The starting design was a minibinder of 86 residues, modelled against an archaeal peroxiredoxin with two helices and their connecting loop lying along the target's surface.

Target sequence: MTEGKIMTIVCSQGNFSKVFAALVLATTAKAMDVDVYVYFTFDGIDILKKDVYDSLFEDDPKANAMKEKGAPDIKDLFNIAVETGIHLVPCQLPMDIKGIEKEDIVDFVEEPTGASGFLDKSLDADLSYFL

Starting design: GLSDETIIPIVNLIANNIRILIELAELFDDDDDDDMTFEEFLSLLNRLLELMRFLVDEADDPEARREAERMYREMSRRVREFERRQ

Predicted structure:
Amino acid sequence: MTEGKIMTIVCSQGNFSKVFAALVLATTAKAMDVDVYVYFTFDGIDILKKDVYDSLFEDDPKANAMKEKGAPDIKDLFNIAVETGIHLVPCQLPMDIKGIEKEDIVDFVEEPTGASGFLDKSLDADLSYFL
Amino acid sequence: GLSDETIIPIVNLIANNIRILIELAELFDDDDDDDMTFEEFLSLLNRLLELMRFLVDEADDPEARREAERMYREMSRRVREFERRQ
Repeated sequence: MTEGKIMTIVCSQGNFSKVFAALVLATTAKAMDVDVYVYFTFDGIDILKKDVYDSLFEDDPKANAMKEKGAPDIKDLFNIAVETGIHLVPCQLPMDIKGIEKEDIVDFVEEPTGASGFLDKSLDADLSYFL
Repeated sequence: GLSDETIIPIVNLIANNIRILIELAELFDDDDDDDMTFEEFLSLLNRLLELMRFLVDEADDPEARREAERMYREMSRRVREFERRQ
């Protein structure tokens, strides 16, 4: 029933709560064998920059409180996403606007996509979330 | 579809994710940050409940179905309690 289904998640903000919720939803859907695409756009693109990702949320009070409650670490969720085949996709337009080059972002994400690539998947999606 | 051997672990995963998301939503009271809103959390929690309901319906073994149903009812109760806090 979930086989062959497509989920798209737009991560438009780089705060802990939004990124954590996006990855939890993505990993849950992937466990049900859904084809999952997480698009990083607007301010959400900033967390993929190597210098930001290197220390991502390390001093964030919500991240630290959730870690104390036994929640998965955010980088562990990113690793699970990559290992299970969730598509982590940077959006090209915000990179262009912000002057972010492909070399500035982490290596584990897919090639940046334009509006047409995003629309192709979003129009085919069975489930869509904008966070 | 999904086998009974796969369904119970996924039900448990969803239940843990519901618990974690409720804790995240309760961790910081409403302030002026750009965090997820109460309605955004509730929408996500209801989606996770829908996935859990689907898995309950997919279970073939009666004992596995009862276990999945019990977990679904517990998580449904917790989401309703979270909803009432508003």

The binder's first helix covered a largely nonpolar stretch that included the target's Phe20, Val24 and Met66. Its acidic loop lay near the target's Asn15 and Lys62, and its second helix reached Met32 and Tyr129. All structures and binding effects here were model predictions, and experiments might show otherwise.

The first step put valine in place of the binder's Ile10, which rested on the target's Met32. No change in binding was predicted. Valine only grazed Ala31 and Met32, suggesting that close contact here mattered little.

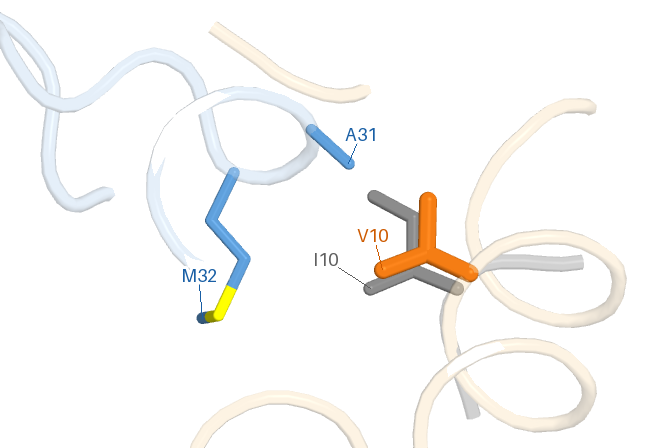
Valine in place of Ile10 near the target's Ala31 and Met32, with the old side chain gray, the new one orange and target residues blue. Dashes in these pictures mark polar contacts in a single prediction; only those that persist from model to model count as bonds in the text.

Next came threonine in place of Glu58, which brushed the target's Met1. With this mutation, the binder matched the parent, the best design so far, in predicted binding. Threonine made no lasting contact, but there had been little to lose.

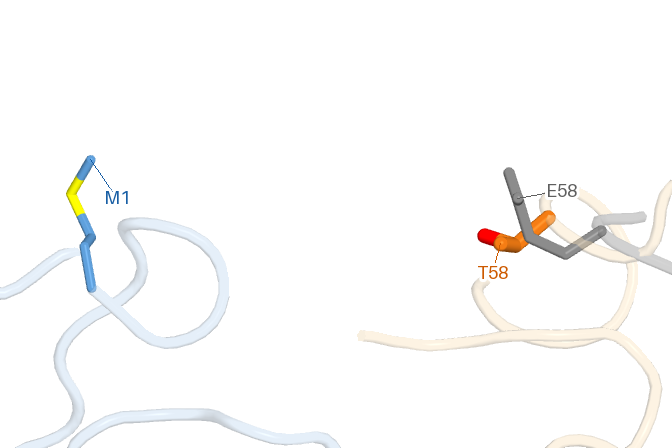
Threonine in place of Glu58, with the target's Met1.

Lysine was tried in place of Arg47, which lay against the target's Tyr129 and hydrogen-bonded to it. No effect on affinity was expected. Lysine kept the packing without the hydrogen bond, so that bond appeared dispensable.

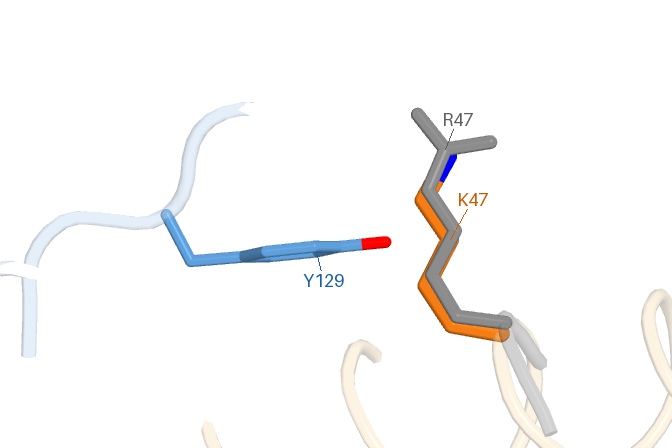
Lysine in place of Arg47, with the target's Tyr129.

Serine in place of Phe54 removed a ring that touched the target's Met1, Thr2 and Met32. Computed binding stayed about the same. Serine hardly reached either methionine, which implied that the ring added little, perhaps because the target's chain end is mobile.

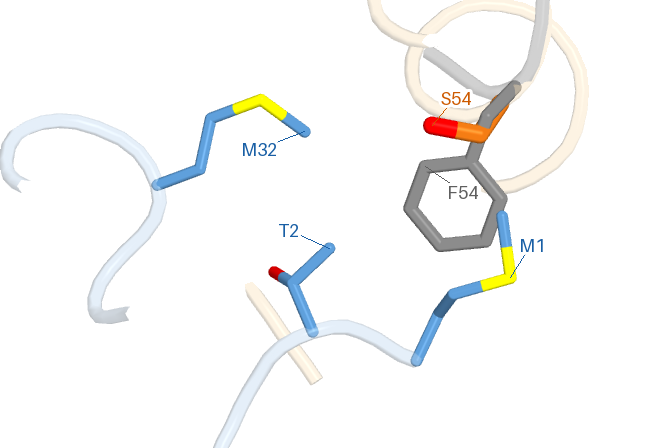
Serine in place of Phe54, with the target's Met1, Thr2 and Met32.

In the loop, tryptophan went in place of Asp35, a salt-bridge partner of the target's Lys62. This binder was predicted to underperform the parent. It could not be placed reliably on the target, so its contacts were unknown. Lost charge pairing or the ring's bulk could have been responsible.

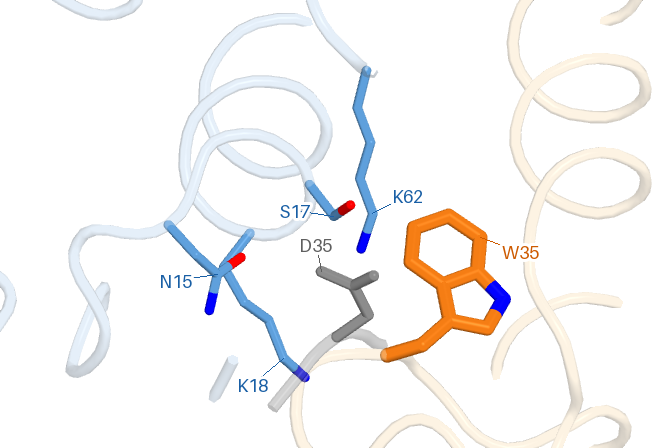
Tryptophan in place of Asp35, with the target's Asn15, Ser17, Lys18 and Lys62.

Another step put alanine in place of the binder's Leu21, which sat against the target's Ala21. The predicted effect on affinity was detrimental, and the binding pose was uncertain. A small target residue leaves room for a larger partner, and alanine probably left that space unfilled.

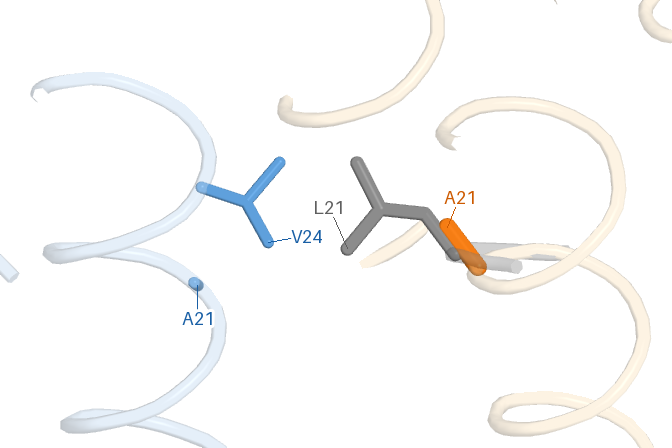
Alanine in place of the binder's Leu21, with the target's Ala21 and Val24.

Lysine was then tried in place of Leu24, which nestled among the target's Phe16, Ser17 and Met66. The prediction was a far worse binder, with no dependable pose. This mostly nonpolar pocket likely needed leucine's fit and could not accommodate a charge.

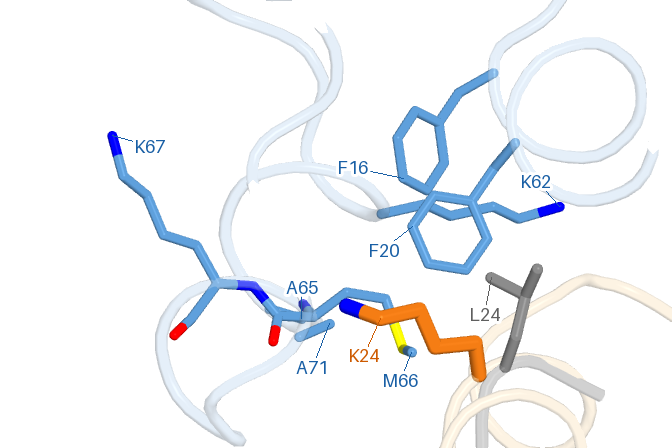
Lysine in place of Leu24, laid onto the parent's pose, with target residues including Phe16, Phe20, Lys62 and Met66.

Lysine in place of Glu58 reversed the charge of a side chain that just reached the target's Met1. The mutant matched the parent in modelled binding. Lysine also skimmed Met1, and together with the threonine result this suggested a position indifferent to charge.

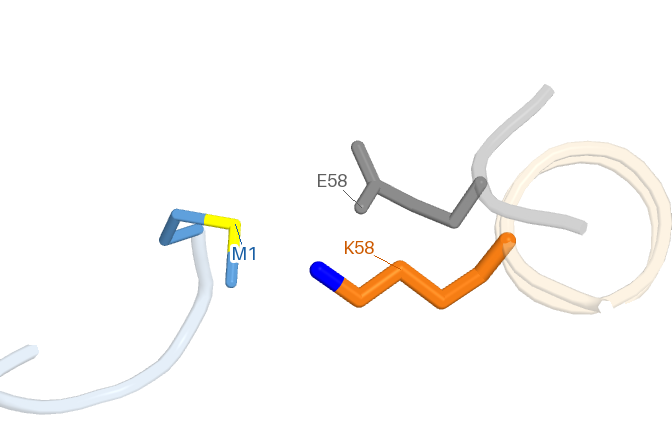
Lysine in place of Glu58, with the target's Met1.

On the second helix, methionine went in place of Leu51, which leaned on the target's Met32. The predicted effect on affinity was a large gain. Methionine kept that contact and also reached Ala29, its longer, flexible chain probably fitting deeper against the target's helix. This design became the parent.

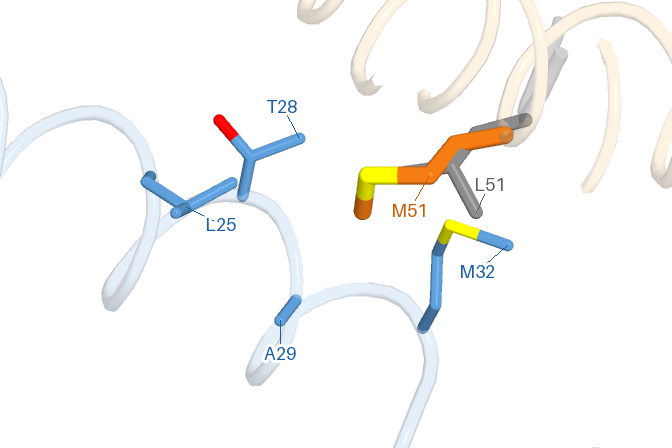
Methionine in place of Leu51, with the target's Leu25, Thr28, Ala29 and Met32.

Threonine was tried in place of Leu24, which in the new parent touched the target's Phe16, Ser17, Phe20 and Met66. A far worse binder was predicted. Threonine retained only Met66. Taken with the lysine result, this indicated that the pocket needed both reach and nonpolar character.

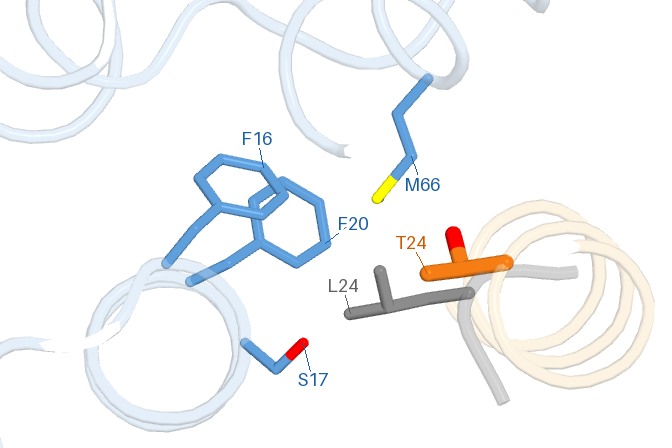
Threonine in place of Leu24, with the target's Phe16, Ser17, Phe20 and Met66.

Valine in place of Met51 shortened the side chain that met the target's Ala29 and Met32. With valine there, the binder fell far below the parent in predicted binding, and its placement was unreliable. Methionine, leucine and valine ranked in order of length, which pointed to reach as the requirement, though valine also suits helices less well.

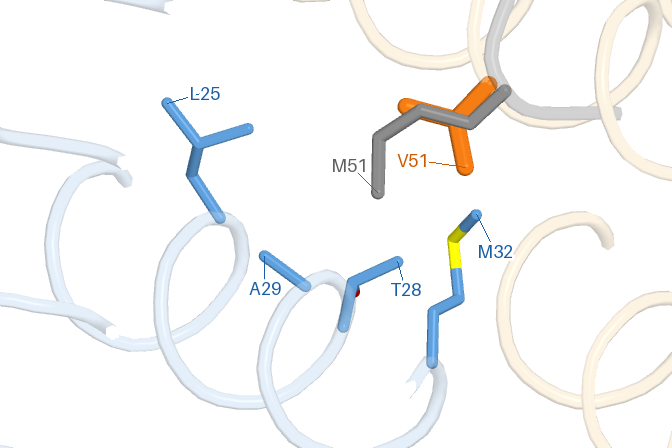
Valine in place of Met51, with the target's Leu25, Thr28, Ala29 and Met32.

Arginine went in place of Glu23, which lay alongside the target's Lys69. The expected effect on affinity was detrimental. Arginine still touched Lys69, so repulsion between like charges was a plausible cause, apparently not offset by a new hydrogen bond from the binder's Asp35 to the target's Ser17.

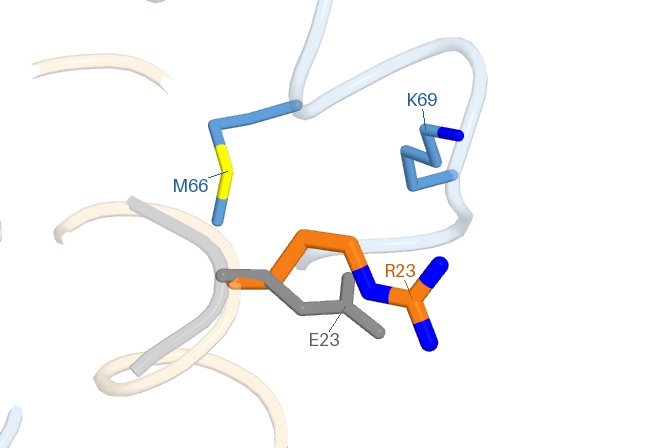
Arginine in place of Glu23, with the target's Met66 and Lys69.

Aspartate in place of Glu40 shortened an acid that formed a salt bridge with the target's Lys18. No change in binding was predicted. Aspartate made only glancing contact with Lys18. Either the bridge was worth little, or small gains elsewhere, such as a hydrogen bond from the binder's Asp35 to the target's Asn15, compensated.

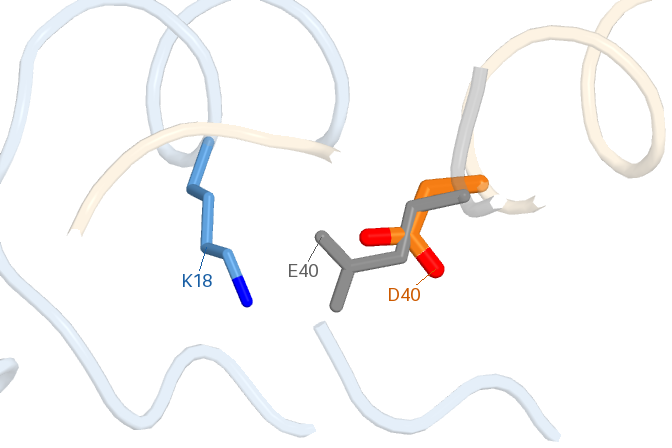
Aspartate in place of Glu40, with the target's Lys18.

Tyrosine was tried in place of Arg47, which in this parent simply rested on the target's Tyr129. The mutant underperformed the parent in computed binding. Yet tyrosine touched more of the target, spanning Met7, Leu25, Leu127 and Tyr129, so the contacts did not explain the loss. Since lysine had been tolerated, flexibility or positive charge may have mattered.

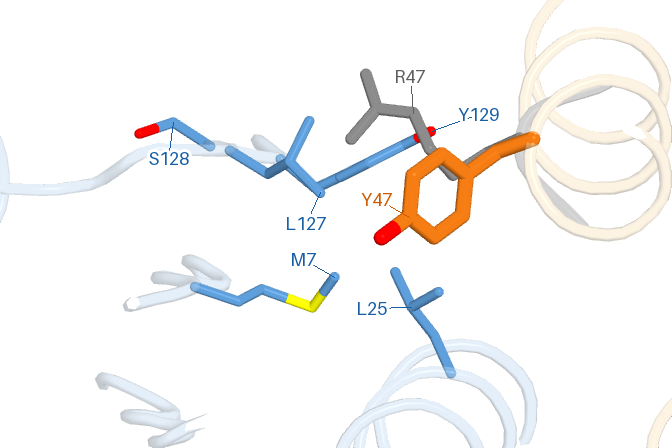
Tyrosine in place of Arg47, with the target's Met7, Leu25, Leu127, Ser128 and Tyr129.

Alanine in place of Glu23 removed the acid beside the target's Lys69. No effect on affinity was expected. Alanine touched Met66 instead, and the binder's Asp32 gained a salt bridge with the target's Lys62. Glutamate thus seemed optional, and arginine's penalty more likely came from what it introduced.

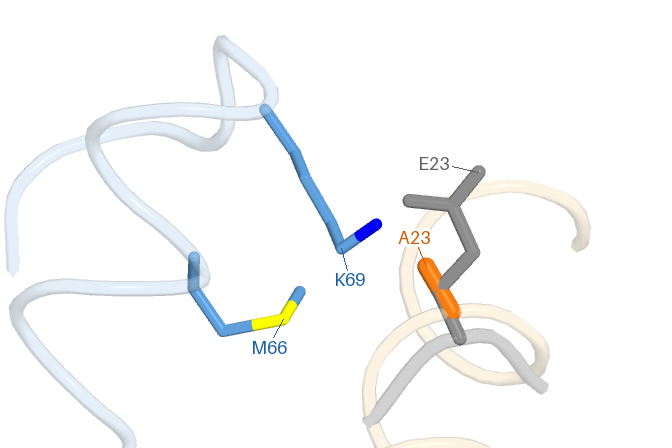
Alanine in place of Glu23, with the target's Met66 and Lys69.

Threonine went in place of the binder's Asn17, which contacted the target's Val24 and hydrogen-bonded to its Thr28. Predicted binding was essentially unchanged. Threonine preserved both interactions, its hydroxyl presumably standing in for the amide.

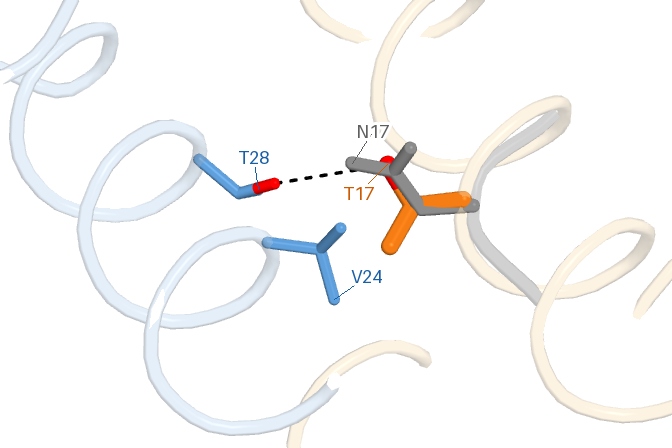
Threonine in place of Asn17, with the target's Val24 and Thr28.

Back in the loop, aspartate was tried in place of the binder's Phe28, whose ring lay against the target's Lys62. This binder was predicted to outperform the parent. Aspartate formed a salt bridge with Lys62 and a hydrogen bond to the target's Ser17, while the binder's Leu27 traded contact with the target's Ala65 for Lys62. A carboxylate probably suited this polar spot better than a ring. The mutation was carried forward alongside Met51.

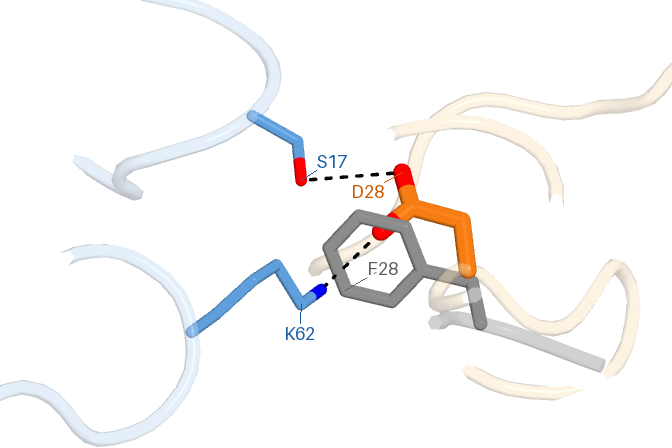
Aspartate in place of Phe28, with the target's Ser17 and Lys62.

Leucine in place of Asn17 put a nonpolar side chain where the amide met the target's Val24 and Thr28. The predicted effect on affinity was a large loss. Leucine kept Val24 but could not hydrogen-bond to Thr28, and the binder's Leu21 lost contact with the target's Ala21 and Val24. Because threonine had kept the bond without penalty, its loss was the likely cause, though disturbed packing may have contributed.

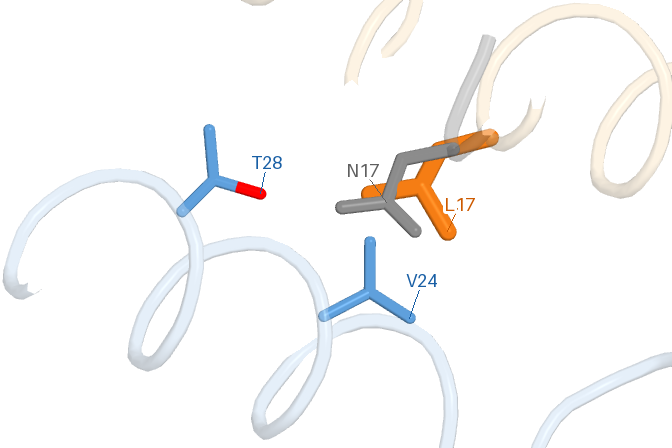
Leucine in place of Asn17, with the target's Val24 and Thr28.

The best design overall carried methionine in place of Leu51 and aspartate in place of Phe28. It had a confidently modelled interface and was predicted to bind far better than the starting design.

Final design: GLSDETIIPIVNLIANNIRILIELAELDDDDDDDDMTFEEFLSLLNRLLEMMRFLVDEADDPEARREAERMYREMSRRVREFERRQ

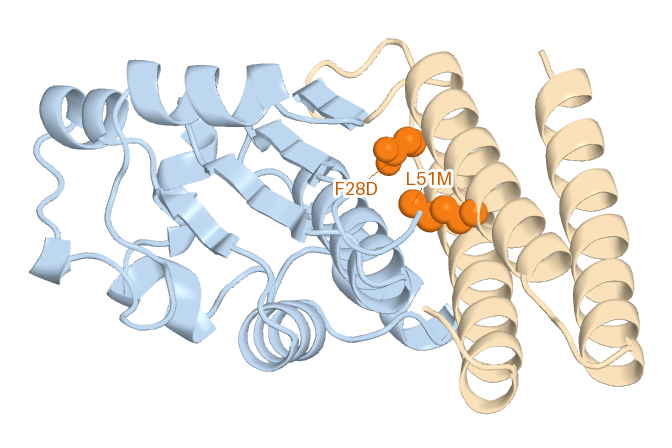
The final complex, with the target pale blue, the binder pale orange and the side chains that differ from the start as orange spheres.

Against this target, the predictions favored a well-fitted nonpolar core: leucine at binder position 24 for the target's Phe16 and Met66 pocket, leucine at 21 over its Ala21, and methionine at 51 reaching its Ala29 and Met32. They also favored a small hydrogen-bonding residue, asparagine or threonine, at 17 opposite the target's Thr28, and aspartates at 28 and 35 near its Lys62. Binder positions 10, 40, 54 and 58 tolerated the mutations tried. The changes to avoid were shorter side chains at 21, 24 or 51, a positive charge at 23 or 24, leucine at 17, and large aromatic rings at 35 or 47, even where a ring added contacts.